The target is a DUF883 domain-containing protein from Gemmatimonadota.

Target sequence: MTMALLDRLKQELDRAGKAAQDAFDDGKTRLEAFRTRQLADKAAQALGYAVYRSKKSGGDLDAATYDRLRATLETHDTEAARLEAEIELRRQQAAASRGSPSTSAGGSAGSASDTYPNSPS

Starting minibinder sequence: SPEREAILRIAREAVEAFGRRLRRIVEEAEDPPEELRAHARAAHRLFVRFVRRITRRHLREVAARQ

Folding the sequences together gives this model.
């Protein structure tokens, strides 16, 4: 008799556990993206300073040094961009499954600027 | 009641198992940052909240049958 009740309880707990696990996994991916973007930003700073100092001294940045700094930046920027795109895709998929509107072809209000340049920091 | 005791035991075991799983994931990370530990604590608190809600509902159903 109580086996059916306890089985239903276990199923509900398993669903809650999956939801909490998914939330943890999403946060872990966001943390990884944030750390990788920090690495890319530091690489961009290093390249920027190297170019700036060379120009200020009246010369150009040595080609081998430029290539090394560019390669490091490209590695981190490419990885960060991929993780950020994955996060955005998951957000779009979650929004789409929550609302399944009949947004057929031609629903074109899309690329409205979410880019408000509010910069209170 | 044996039903009430079974419900509470199952809920406690679920909370403890989830906590161990998250702790293992954090410990497996190389030099886990504080943000990861904080996120694991938040996810555990979220699960505890779900478990409490589910458990109270089941306990009310058992009590209503009595």
């Amino acid at each position: 008799m109580t086996m059916a009740l306890l089985d239903r309880l276990k199923q509900e707990l398993d669903r809650a556990g999956k939801a909490a696990q998914d939330a943890f996994d999403d946060g872990k991916t966001r943390l990884e993206a944030f750390r990788t973007r920090q690495l890319a930003d530091k690489a961009a700073q290093a390249l920027g300073y190297a170019v700036y100092r060379s120009k200020k001294s009246g010369g150009d940045l040595d080609a081998a040094t430029y290539d090394r700094l560019r390669a490091t930046l490209e590695t981190h920027d490419t990885e960060a961009a991929r993780l950020e795109a994955e996060i955005e895709l998951r957000r779009q998929q979650a929004a789409a499954s929550r609302g399944s509107p009949s947004t057929s072809a031609g629903g074109s209000a899309g690329s409205a600027s979410d880019t408000y340049p509010n910069s209170p920091s | 009641s044996p039903e009430r005791e079974a419900i509470l035991r199952i809920a406690r075991e679920a909370v403890e198992a989830f906590g161990r799983r998250l702790r293992r994931i954090v410990e497996e990370a190389e030099d886990p940052p504080e943000e990861l530990r904080a996120h694991a604590r938040a996810a555990h608190r979220l699960f505890v909240r779900f478990v409490r809600r589910i458990t109270r509902r089941h306990l009310r159903e058992v009590a209503a049958r009595q």

All structures and outcomes here are computed predictions, and none has been tested by experiment.

What does A11Y, in the binder's first helix, do to the starting design? The modelled interaction gets weaker. A11 only grazes the target's L13, and with tyrosine there the binder cannot be placed with confidence. The large ring may not fit in the space that alanine occupies.

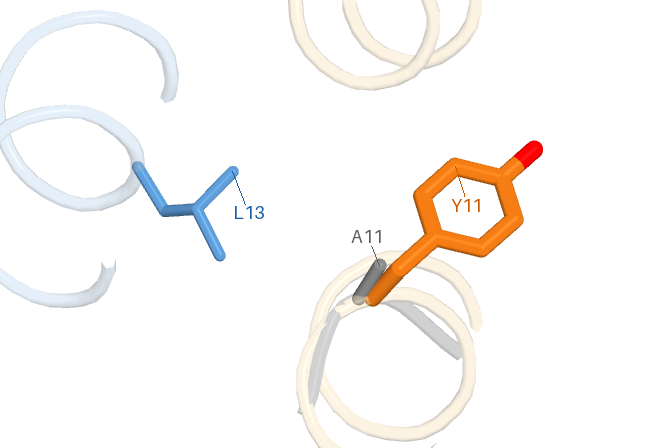
A11Y beside target L13, overlaid on the earlier pose, with the old side chain gray, the new one orange and target residues blue. Dashes in these pictures mark polar contacts in a single prediction; some don't hold up in repeat predictions, and the text doesn't count them.

How does the binder fare with H39G in its second helix? It becomes a far poorer predicted binder. H39 hydrogen-bonds to the backbone of target A23 and F24 and rests against F24 and G27, whereas the mutant has no reliable placement. Glycine removes the side chain and tends to loosen helices, and either effect could contribute.

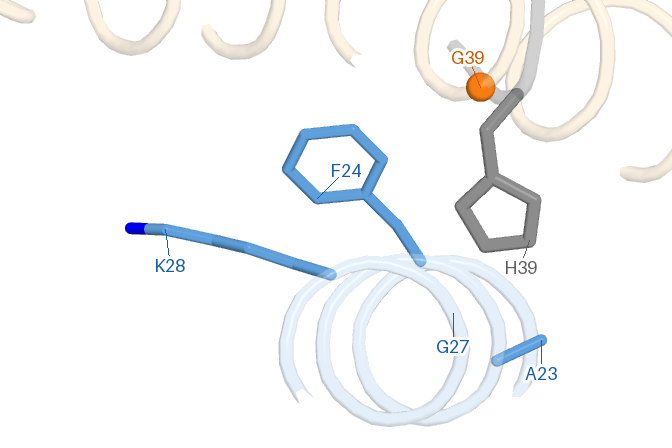
H39G with target A23, F24, G27 and K28.

What follows from I7W in the first helix? Predicted binding is about the same, and the starting design remains the running best. I7 lies against target L9, but W7 meets target F24, G27, K28 and L31 in a different binding arrangement. The tie therefore says little about how tryptophan would fit beside L9.

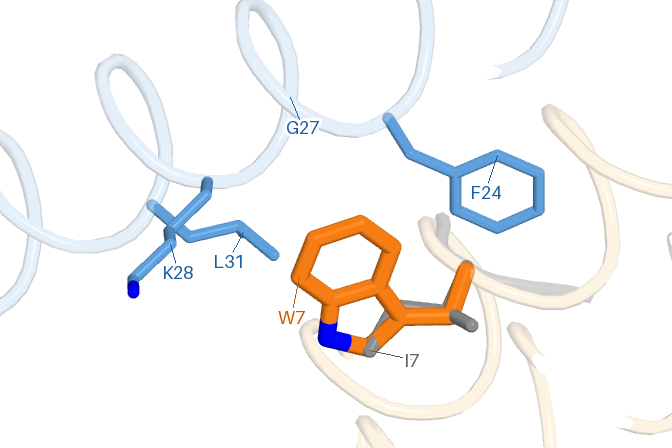
I7W with target F24, G27, K28 and L31, the old binder overlaid on the new pose.

What about I7R at the same position? This mutation is predicted to diminish binding. R7 still touches target L9 and also reaches L6, but that puts a charged side chain beside leucines. The cost of partly shielding its charge from water probably outweighs the added contact.

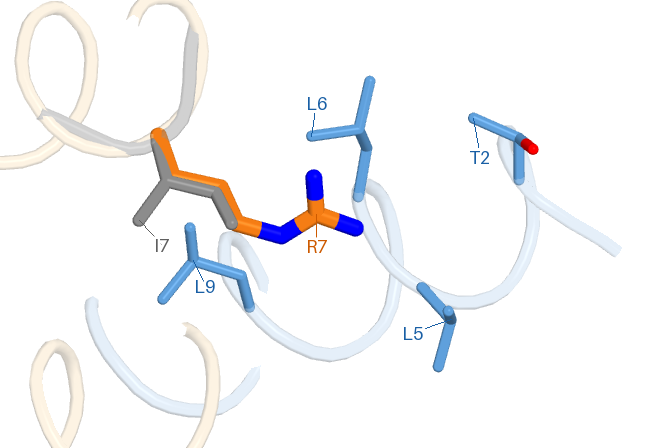
I7R with target T2, L5, L6 and L9, the old binder overlaid on the new pose.

How does H39W compare with the running best? The mutant is a poorer predicted binder. W39 keeps the hydrogen bonds to the backbone of target A23 and F24, still lies against F24 and G27, and adds packing against A23. These contacts do not explain the decline, though the larger ring may be awkward to accommodate.

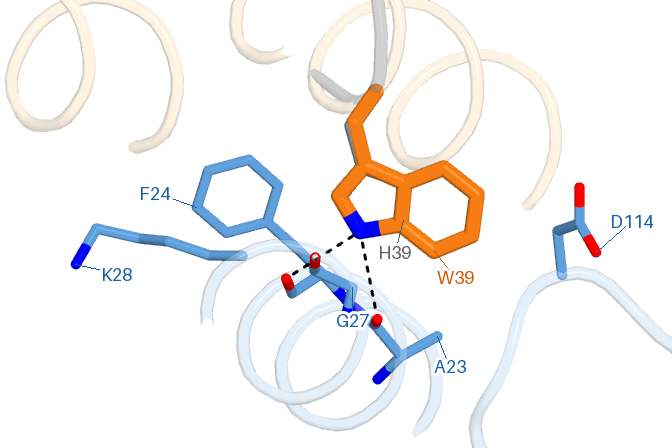
H39W with target A23, F24, G27, K28 and D114, the old binder overlaid on the new pose.

What happens with A14I in the first helix? The modelled interaction gets much weaker. Like A11, the binder's A14 makes only glancing contact with target L13, and again the mutant has no dependable pose. Both results suggest that a lightly touching alanine can mark a tight spot with little room to fill.

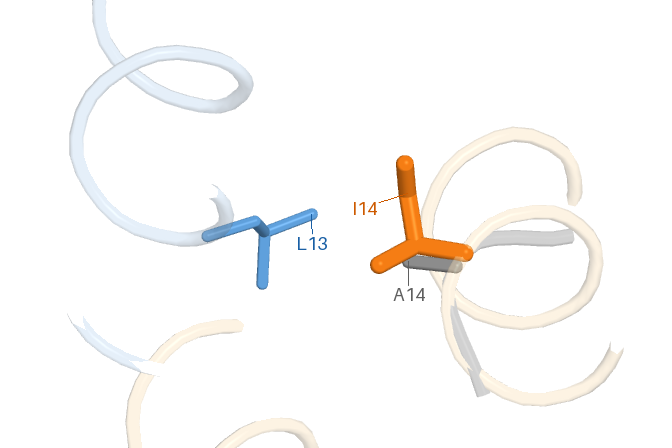
A14I beside target L13, overlaid on the earlier pose.

What is the effect of F47T in the second helix? It is predicted to diminish binding sharply. F47 covers target A16, G17 and A20, and with threonine no convincing complex emerges. Those small residues leave a shallow patch on the target helix, which a broad ring can presumably cover far better than a short, polar side chain.

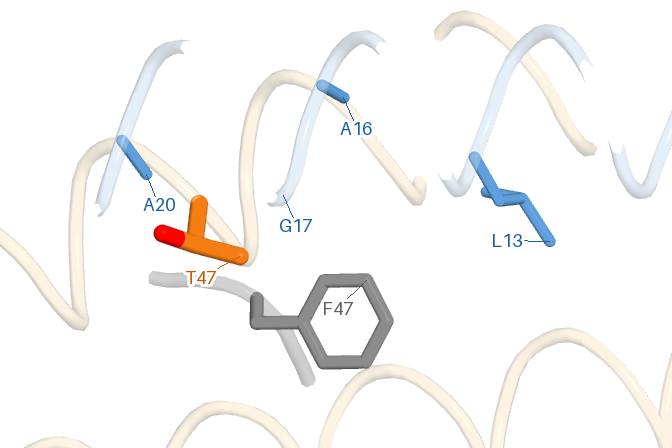
F47T with target L13, A16, G17 and A20.

Where does H39I leave the design? The modelled interaction gets stronger, and this mutant becomes the running best. I39 gives up histidine's hydrogen bonds to the target backbone, keeps the contacts with F24 and G27, and reaches L31. A compact hydrophobic side chain seems to suit the hollow over the target's glycine well enough to make those bonds dispensable.

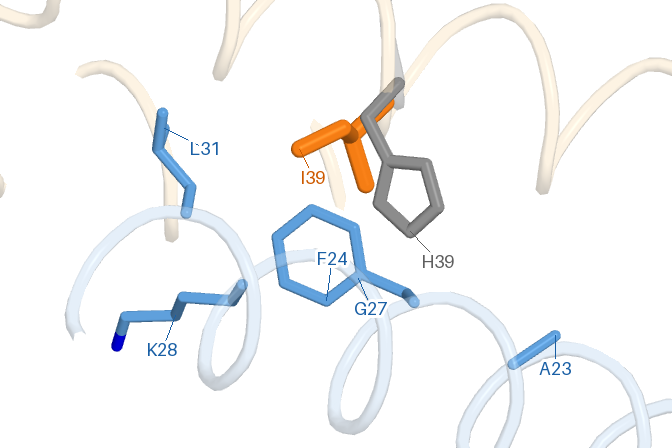
H39I with target A23, F24, G27, K28 and L31.

With I39 carried forward, what does E61W do near the end of the second helix? The result is a far poorer predicted binder. E61 forms a salt bridge with target R8, whereas W61 lies against target K28, L31 and E32 in a different pose. Losing the charge pair may free the binder to move, or the tryptophan may favor another patch.

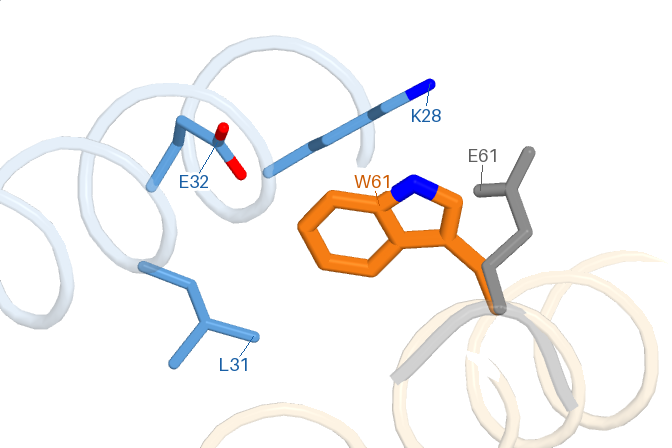
E61W with target K28, L31 and E32, the old binder overlaid on the new pose.

How does the running best respond to V51Y in the second helix? Its modelled interaction gets weaker. V51 sits against target L13, while the larger Y51 hardly reaches it. The ring probably cannot settle where valine does, so the extra bulk brings less packing.

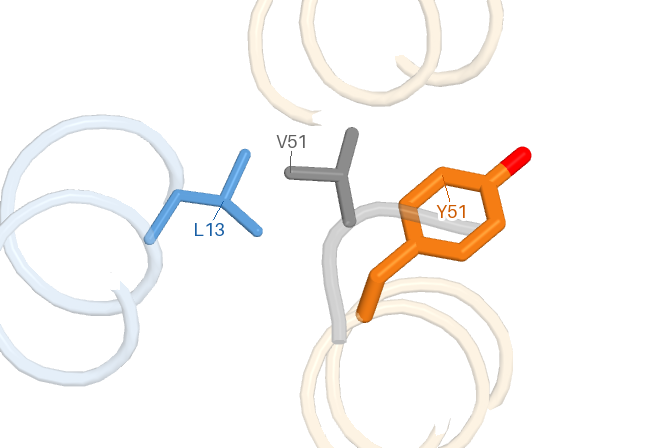
V51Y beside target L13.

What comes of I39A? Predicted binding falls steeply. I39 spans target F24, G27 and L31, but the alanine mutant cannot be confidently positioned. Because alanine favors helices, the loss points more toward missing hydrophobic contact than toward a loosened backbone.

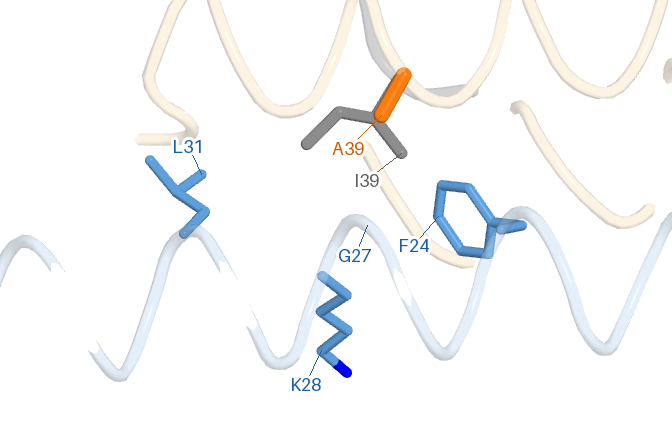
I39A with target F24, G27, K28 and L31.

And how does I39M fare? It is a much poorer predicted binder, although M39 touches the same target residues, F24, G27 and L31. Elsewhere, binder F18 gains contact with target G17, and binder R65 is no longer near the like charge of target R8. None of this accounts for the loss. One possibility is that the site prefers isoleucine's stiff, branched shape to a flexible chain.

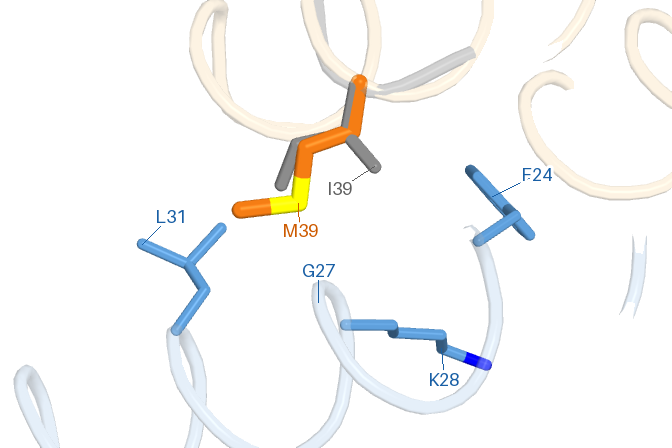
I39M with target F24, G27, K28 and L31, the old binder overlaid on the new pose.

What does L36V do near the start of the second helix? The modelled interaction gets far weaker. L36 presses against target F24 and K28, whereas V36 only brushes F24 and L31. Valine is also hydrophobic but is shorter, so reach appears to matter here. Its lower preference for helices may add to the cost.

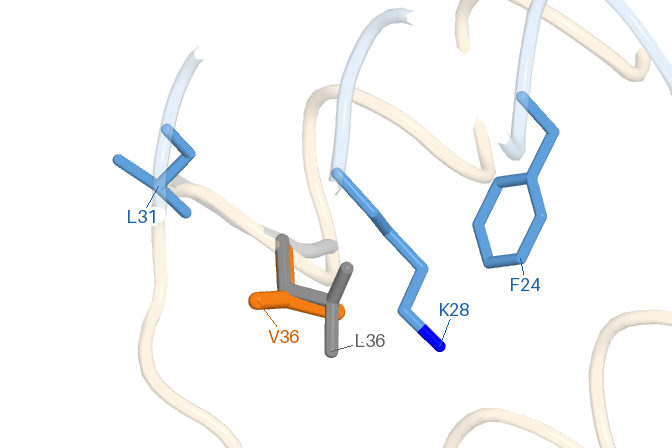
L36V with target F24, K28 and L31.

What happens with P33S, in the loop between the binder's helices? It is predicted to boost binding, and it joins H39I in the running best. P33 simply rests against target R35, while S33 hydrogen-bonds to it. Binder D31 also gains a salt bridge to R35, and binder H58 gains contact with target R8. Serine supplies a hydroxyl and may let the loop adjust around the arginine.

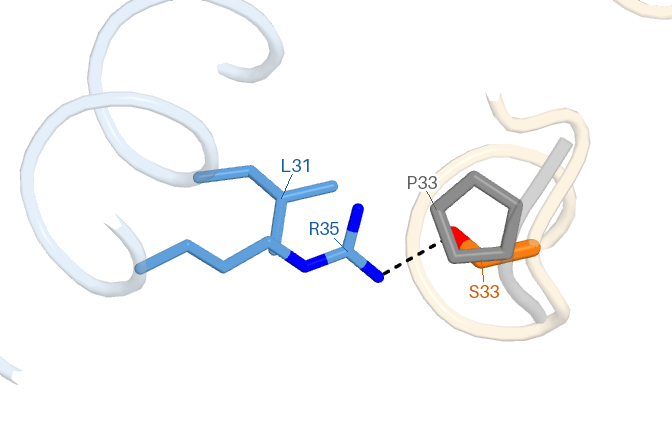
P33S with target L31 and R35.

With S33 in place, how does I39E turn out? The mutant is a far poorer predicted binder. The binder shifts, and residue 39 leaves target F24, G27 and L31 for L6. Binder D31, S33 and E35 all lose their polar links to target R35. A carboxylate is probably too costly to bury in the nonpolar site that isoleucine occupies.

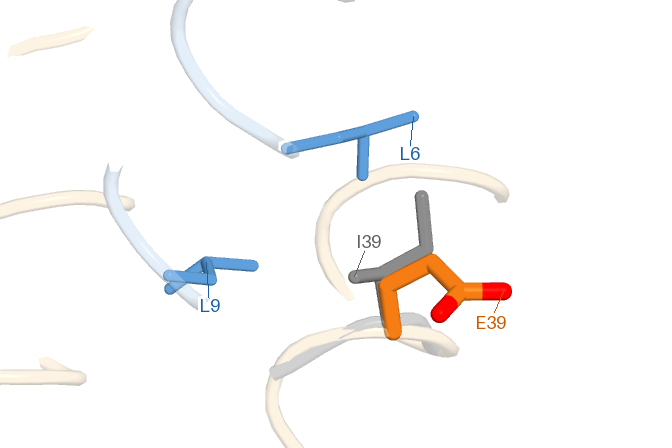
I39E with target L6 and L9, the old binder overlaid on the new pose.

What is the outcome of V62A, toward the binder's C terminus? The modelled interaction is essentially unchanged, and the mutation is not kept. V62 only skims target L5, and A62 has no consistent partner on the target, so this edge position seems to contribute little.

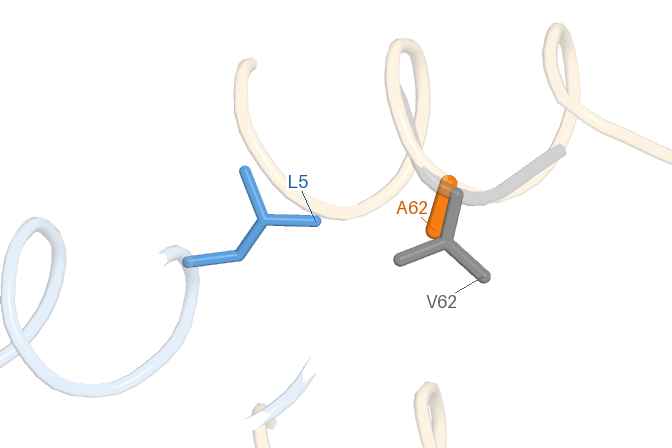
V62A beside target L5.

How does H58I in the second helix compare? Predicted binding stays about level, so the running best keeps histidine. H58 lies against target R8 and L9, and I58 against L5 and L9. Exchanging one neighbor for another while retaining L9 appears to be an even trade.

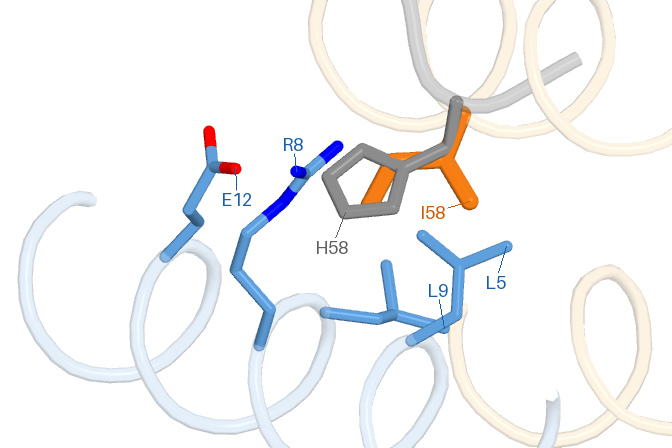
H58I with target L5, R8, L9 and E12.

The best design overall carries H39I and P33S. It is a far better predicted binder than the starting design, and its interface is modelled with confidence.

Final sequence: SPEREAILRIAREAVEAFGRRLRRIVEEAEDPSEELRAIARAAHRLFVRFVRRITRRHLREVAARQ

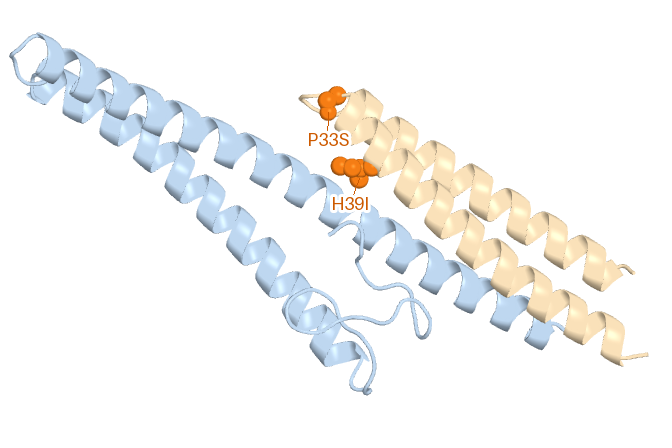
The whole final complex, with the target pale blue, the binder pale orange and the side chains changed by P33S and H39I as orange spheres.

The predictions favor a binder that lays closely fitting hydrophobic side chains along the target's helical face. Around target F24, G27, K28 and L31, they favor leucine over valine at binder position 36, and isoleucine at 39 over histidine, glycine, alanine, methionine, tryptophan or glutamate. Over the small target residues A16, G17 and A20, they favor the broad ring of binder F47. Beside target L13, they prefer the modest side chains of binder A11, A14 and V51, and beside target L9 they prefer isoleucine to arginine at binder position 7.

Polar contacts flank this hydrophobic stretch in the favored model. Binder D31, S33 and E35 engage target R35 at one end, while at the other binder E61 pairs with target R8 and binder R57, which is not varied, pairs with target E12. Binder positions 58 and 62 tolerate the mutations tried. The changes to avoid, by these predictions, are adding bulk near target L13, shortening binder residues 36, 39 or 47, placing charge against the nonpolar patches, and trading the salt bridge to target R8 for a large aromatic ring.